The target is a dihydrodipicolinate reductase family protein from Campylobacterales, possibly a single domain of it: MKTYNVAIVGASGAVGQELIKGLEHSSFPIKKFVPLASVRSAGKKIKAFNKDHEILETTHEVFEKEEIDIAFFSAGGSVSEEFATSASKTSLVIDNTSFLGWIKSTFSRA

The starting design is a 69-residue minibinder: MVKVKSKRGKIVEVGPGVRLVILLPSTEPSVLRSFVRDLGEIMRNSPDDPEALVDLADKYDAPVYAVEN

Predicted structure:
Amino acid sequence: MKTYNVAIVGASGAVGQELIKGLEHSSFPIKKFVPLASVRSAGKKIKAFNKDHEILETTHEVFEKEEIDIAFFSAGGSVSEEFATSASKTSLVIDNTSFLGWIKSTFSRA
Amino acid sequence: MVKVKSKRGKIVEVGPGVRLVILLPSTEPSVLRSFVRDLGEIMRNSPDDPEALVDLADKYDAPVYAVEN
Repeated sequence: MKTYNVAIVGASGAVGQELIKGLEHSSFPIKKFVPLASVRSAGKKIKAFNKDHEILETTHEVFEKEEIDIAFFSAGGSVSEEFATSASKTSLVIDNTSFLGWIKSTFSRA
Repeated sequence: MVKVKSKRGKIVEVGPGVRLVILLPSTEPSVLRSFVRDLGEIMRNSPDDPEALVDLADKYDAPVYAVEN
């Protein structure tokens, strides 16, 4: 069974916490869980999967560096606008924002 | 390269070097939890079936965009 490196951008927010609960209470095939946030939050801990995880800074390089396969964005439209393109180069992106403008200007419509 | 027609009528081309972006429009806890459960099932059972991801997005009325590297 294949397992995946999963990142959540905005992991400490309300939507991020619900996504974590979903991952914990399902049979989601996770290899590595990577919580991401702003530099202000980097280095802080977040509890998931019955252990503490260090929050890493969201950067353009982190998605390749951490070998992320699936990236959830739950930190608002401006964060998605800045970083989702970088994530999409190596991962499936699930973006929980209503700001479609960045999608239309950044990606080909399917 | 596989062409997949979504419920929204758009053709999504999926193949090597193509990534998908799914815009999940709801913040309701029950919707978030069911989406994650359904995605996990796809990733366990049908990881190489790009139509499964498009069908998932259609179930949640979530737009899908294709990204080429």

The site has two parts. The binder's first strand pairs with the target strand running from L92 to D95, making backbone hydrogen bonds to V93 and D95. Beside it, the binder's first helix lies against the target helix carrying V15, E18 and G22, and reaches the target's F28, I70, F72 and I94. Nothing here has been assayed: the structures and all effects on binding are a model's predictions. Mutations are always in the binder, and each step is made on the running best and compared with it.

The thing to know about the first step, P29I with L39R, is that it is predicted to weaken the interaction greatly. P29 originally rests on the target's E18, and L39 on its F28 and I94. The mutant has no reliable bound structure to inspect. A charge pushed into that hydrophobic patch is a plausible cause, but replacing the proline may also matter.

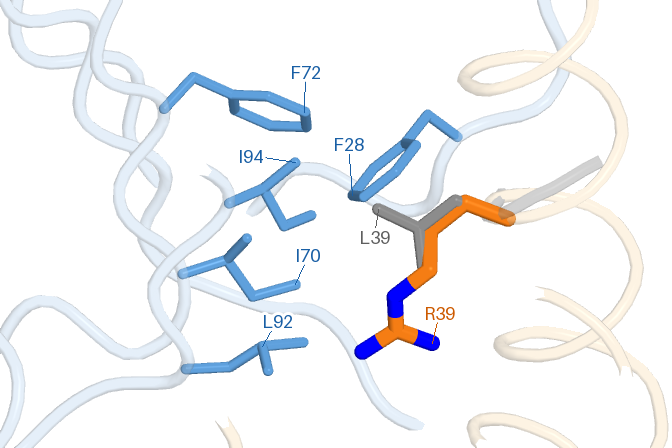
L39R beside target F28, F72 and I94, with the old side chain in gray, the new one in orange and the target's residues in blue. These views use one predicted model apiece and draw its polar contacts as dashes; the text counts only contacts that most of the models share.

Swap in Y65L and the binder is predicted to bind much like the running best, so Y65 stays. The tyrosine, on the second strand, leans on the target's I103; leucine keeps that contact and adds F107. An aliphatic side chain apparently serves this nonpolar surface about as well as a ring.

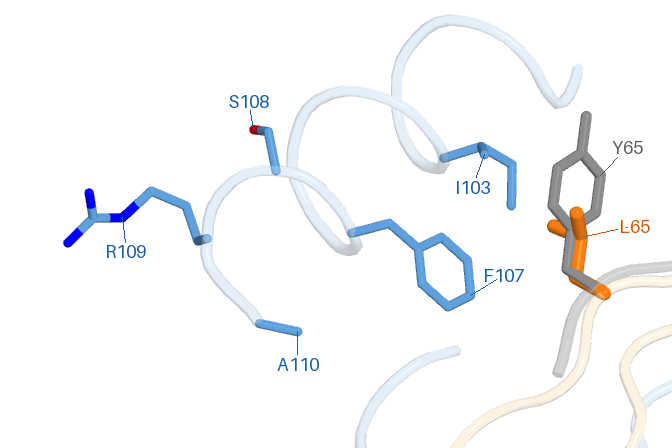
Y65L with target I103 and F107.

My guess from the model is that P25H with R33N leaves binding about unchanged. Loop position 25 only grazes the target's N96 with either side chain. On the helix, R33 lies against the target's K21, whereas asparagine hydrogen-bonds to the backbone of G22. The binder gains contacts with target S26 and loses some with I94, S27 and P29, which looks like an even trade. Neither mutation is kept.

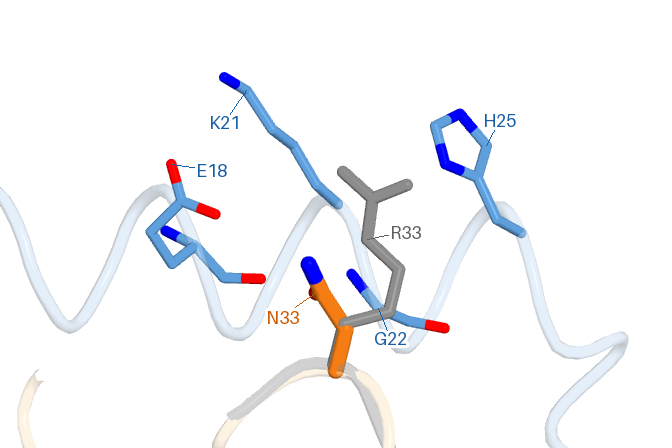
R33N with target K21 and G22.

The thing to know about R19M with R37Q is that the pair leaves the predicted interaction essentially alone, and is set aside. Methionine covers the same target residues as arginine, S88, T90 and S91, suggesting that the long aliphatic stem matters more here than the charge. Helix position 37 stays peripheral, brushing the target's S26 and now H25.

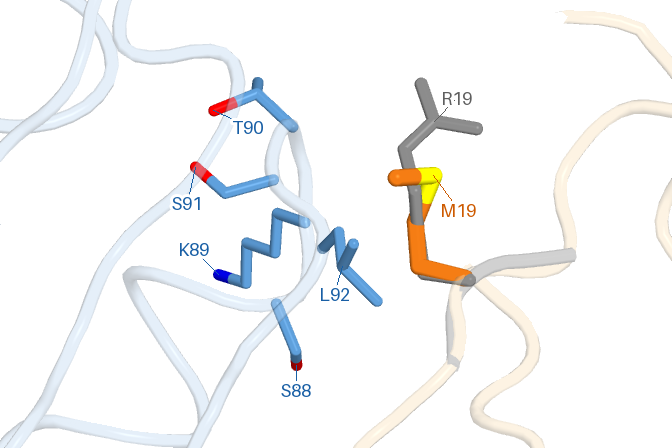
R19M with target S88, T90 and S91.

Swap in K10I and L23I and the modelled binding stays about level, so neither is retained. Loop position 10 has no lasting contact with the target either way. On the first strand, position 23 stays against the target's D95 and exchanges I103 for F99, one hydrophobic neighbor for another.

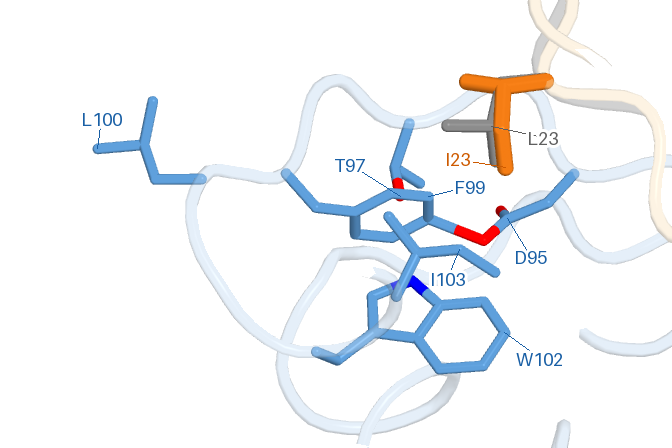
L23I with target D95, F99 and I103.

My guess, going by the prediction, is that K10E with R33Q makes little difference to binding. Position 10 remains off the interface with its charge reversed. Q33 leaves the target's K21, hydrogen-bonds to E18 and sits on G22. Glutamine suits this polar edge, but the new bond brings no clear benefit, and the starting design remains the running best.

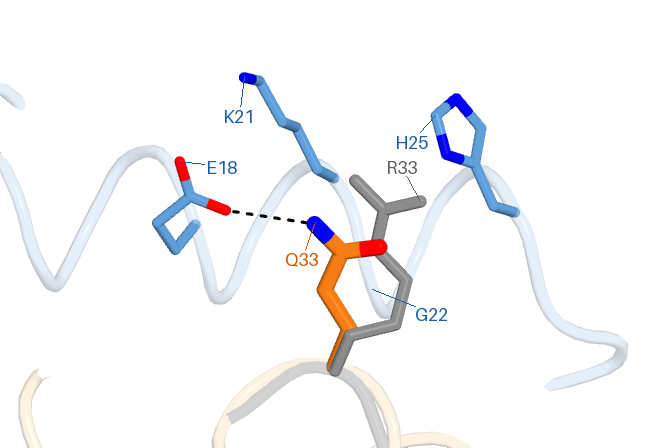
R33Q with target E18, K21 and G22.

The thing to know about K10I, V21S and I22F together is that they weaken the predicted interaction, and are dropped. I10 now reaches the target's A110, and F22 preserves the isoleucine's backbone bonds and its contacts with target L92 and I94. S21, however, gives up the target's V93 and F107 for W102, and the binder's L20 loses its backbone bond to V93. I suspect that a small polar residue supports the strand pairing poorly, though the bulkier F22 could contribute.

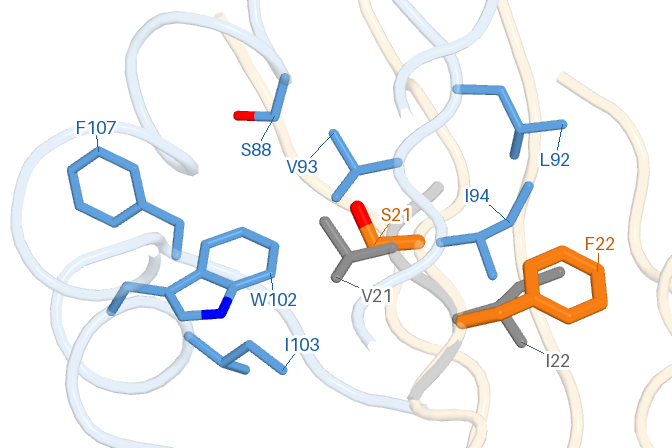
I22F and V21S with target L92, V93, I94, W102 and F107.

Swap in V21M, G40I and M43R and the model gives a much weaker binder, which is discarded. M21 keeps the valine's contacts and adds target A84 and W102. I40 presses on the target's S26, F28 and P29, where glycine left room. R43 stays with the target's Y4 but loses the methionine's hold on P29 and I70. Elsewhere the binder helix lets go of target V15, F72 and I94, so added bulk or charge may be unseating it; the three effects cannot be separated.

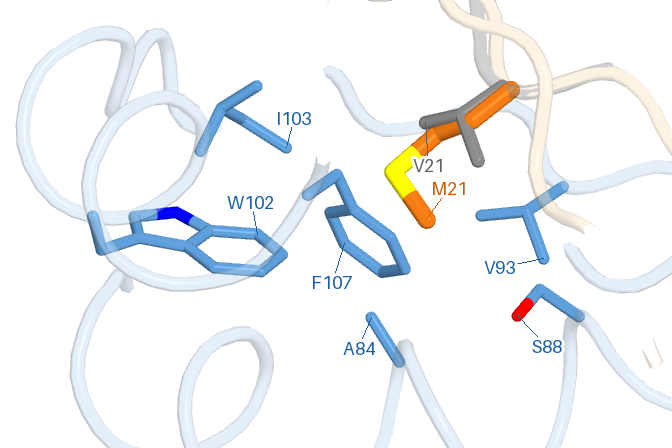
V21M with target A84, V93, W102 and F107.

My guess from the calculation is that K10V with L24S weakens binding, so both are left behind. V10 stays clear of the target. S24, just past the first strand, keeps the backbone bond to the target's D95 and still hydrogen-bonds to N96. Yet the binder's L32 loses target V15, and L39 takes over target F72 from V36. Perhaps the leucine helps to position the helix, a job serine would be too small for.

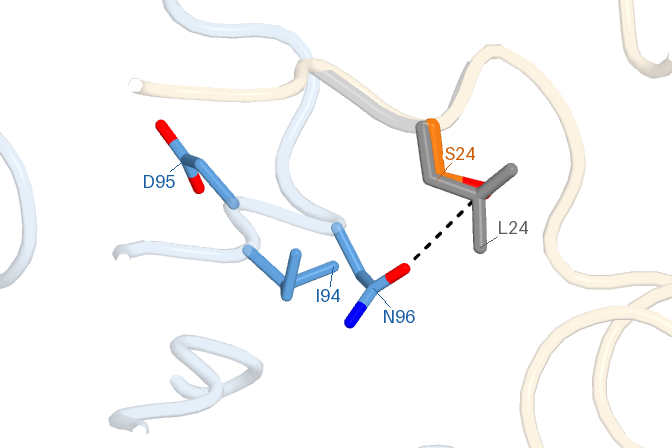
L24S with target D95 and N96.

The thing to know about R33H, L39P and G40L is that together they sharply weaken the predicted interaction. H33 trades the target's K21 for G22 and hydrogen bonds with E18. P39 keeps target I94 but loses F28, while L40 moves against F28 and I70. Proline in mid-helix lacks the amide hydrogen the helix needs, making it my main suspect, although L40 may also crowd the site. None is carried forward.

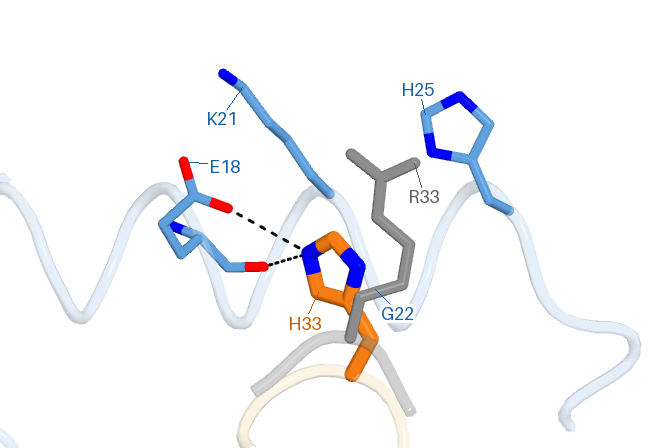
R33H with target E18, K21 and G22.

Swap in I22N and the binder ends up predicted to be stronger, becoming the running best. Asparagine keeps the backbone bonds to the target's V93 and D95 but gives up the packing on L92 and I94. The binder's L24 now contacts target L19 and I94, and R19 bonds to the backbone of target K89, while L20's bond to V93 and L32's contact with V15 disappear. These mixed changes do not clearly explain the gain.

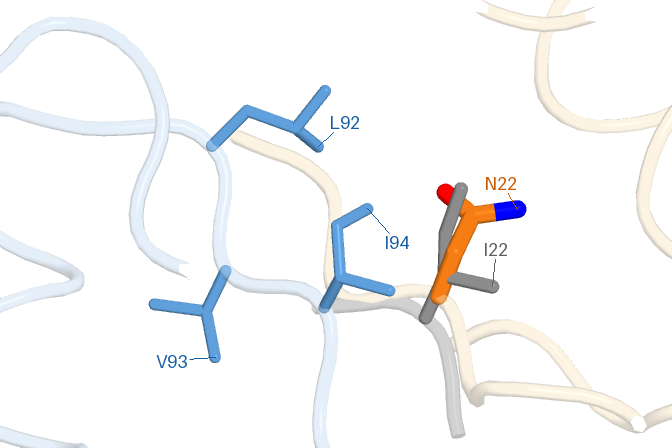
I22N with target L92, V93 and I94.

My guess, on the model's evidence, is that R37Q, L39S and N69G weaken binding severely, and they go no further. Q37 settles on the target's S26. L39 had been nestled among target F28, F72 and I94, but serine scarcely reaches F28. At the C-terminus, G69 loses the asparagine's bond to the backbone of target S88 and its contact with K89. The binder shifts on the target, plausibly because it has lost support in two separate places.

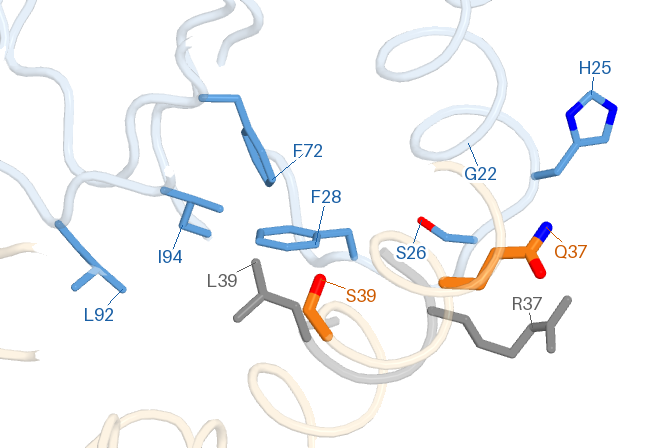
L39S and R37Q with target S26, F28, F72 and I94.

The thing to know about R19K, V36T and G40A is that they strengthen the predicted interaction, and all three enter the running best. K19 stays on the target's T90 and S91 without arginine's bond to K89. T36 keeps target G22 but releases L23 and F28, while A40 sets its methyl against F28; alanine also favors a helix more than glycine does. The binder's L20 recovers its bond to target V93, and R33 moves from the like-charged target K21 to H25. Any of these could help, and no single mutation can take the credit.

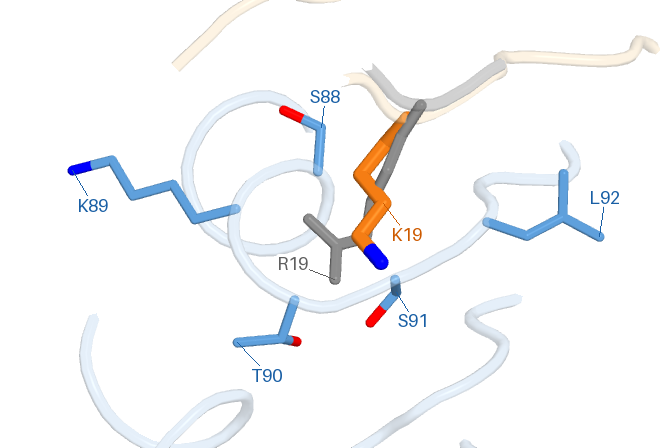
R19K with target K89, T90 and S91.

Swap in F35W and the result is a weaker binder in the prediction, so F35 stays. This helix residue sits on the target's I94, and tryptophan extends to F72 as well. But the binder's L39 loses I94, suggesting that the larger ring intrudes on its neighbor's packing.

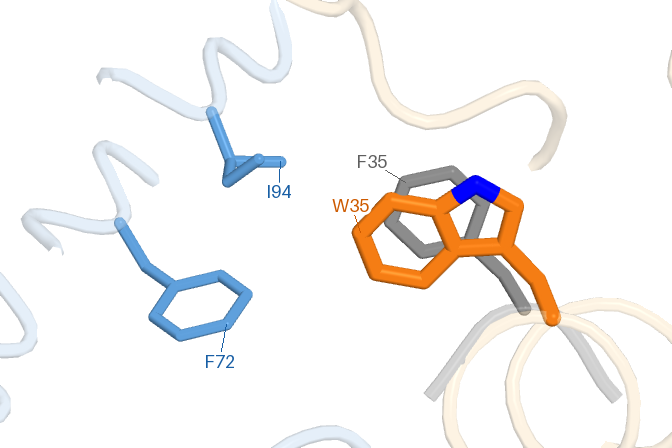
F35W with target F72 and I94.

My guess from the modelling is that N22I with T27S strengthens binding, and the pair joins the running best. The restored isoleucine lies on the target's I94 again, with its backbone bonds intact. In the following loop, S27 only skims target V15, where threonine made firmer contact. The binder's L24 sheds its packing contacts, but it and S26 now make backbone hydrogen bonds to target N96, and binder L23 meets target I103. Since the opposite change at 22 also helped earlier, either the surrounding mutations alter its preference or T27S supplies the gain.

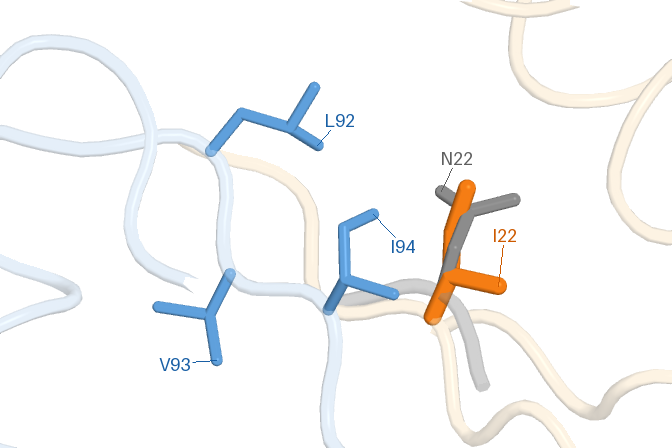
N22I with target L92, V93 and I94.

The thing to know about L39K is that it drastically weakens the predicted interaction, and is rejected. Leucine fits against the target's F28 and F72; with lysine, no dependable bound arrangement emerges. This mutation comes alone, so position 39 is directly implicated. The aromatic patch probably cannot repay the cost of burying a charge.

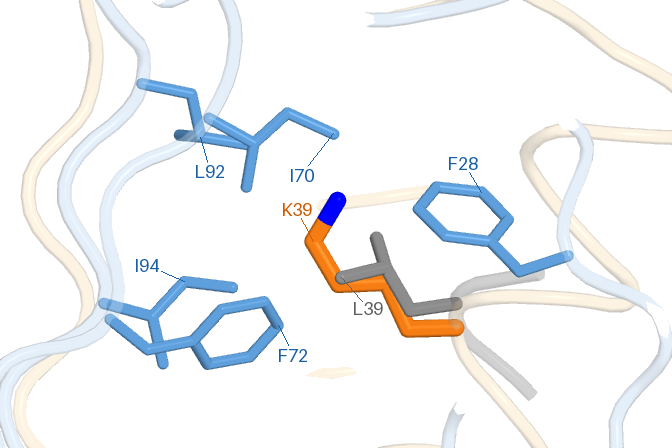
L39K with target F28, F72 and I94.

Swap in S27N, R33N and F35E and the binder is expected to be weaker, so the running best stands. N27 rests on the target's V15, but N33 gives up arginine's hydrogen bond and packing with target H25, and E35 leaves target I94 and hardly reaches N96. Replacing a hydrophobic contact with a carboxylate seems the likeliest cost, though R33N, tolerated earlier, now removes different contacts.

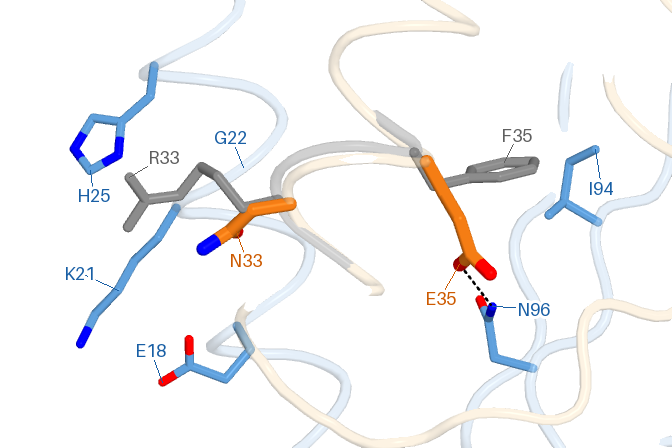
R33N and F35E with target H25, I94 and N96.

The best design overall carries R19K, T27S, V36T and G40A, with isoleucine back at 22. It is predicted to bind far better than the start, with a confidently modelled interface: MVKVKSKRGKIVEVGPGVKLVILLPSSEPSVLRSFTRDLAEIMRNSPDDPEALVDLADKYDAPVYAVEN

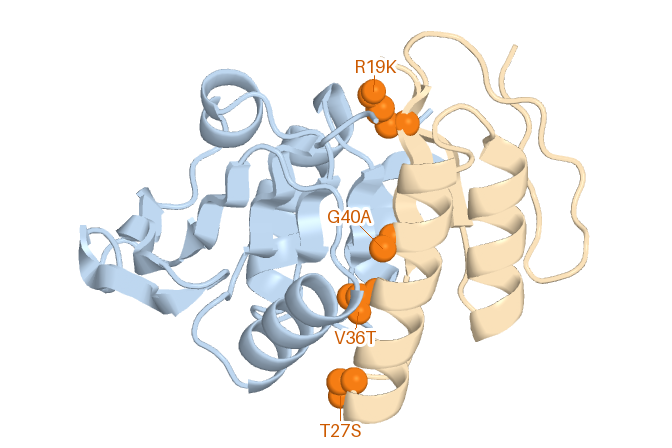
The final complex, with the target in pale blue, the binder in pale orange and the side chains that differ from the start as orange spheres.

For this target, the predictions favor a strand paired with its V93 and D95, followed by a loop whose backbone bonds to N96. Along that binder strand they favor a long side chain at 19 and hydrophobic ones at 21 and 23, while 22 can be isoleucine or asparagine depending on context. Leucine at 24 looks worth keeping. On the second strand, tyrosine or leucine at 65 can cover the target's I103.

On the binder helix, the clearest preference is for leucine at 39, against the target's F28 and F72. Around it the predictions favor phenylalanine at 35 on target I94, a compact residue such as threonine at 36, alanine at 40, and methionine at 43 against target Y4, F28 and I70. Binder positions 10, 33 and 37 appear more forgiving. The things to avoid are lysine at 39 and tryptophan at 35. With less certainty, since they came alongside other mutations, the predictions also disfavor arginine, serine or proline at 39, a charge at 35 or 43, bulk at 40, and serine at 21 or 24.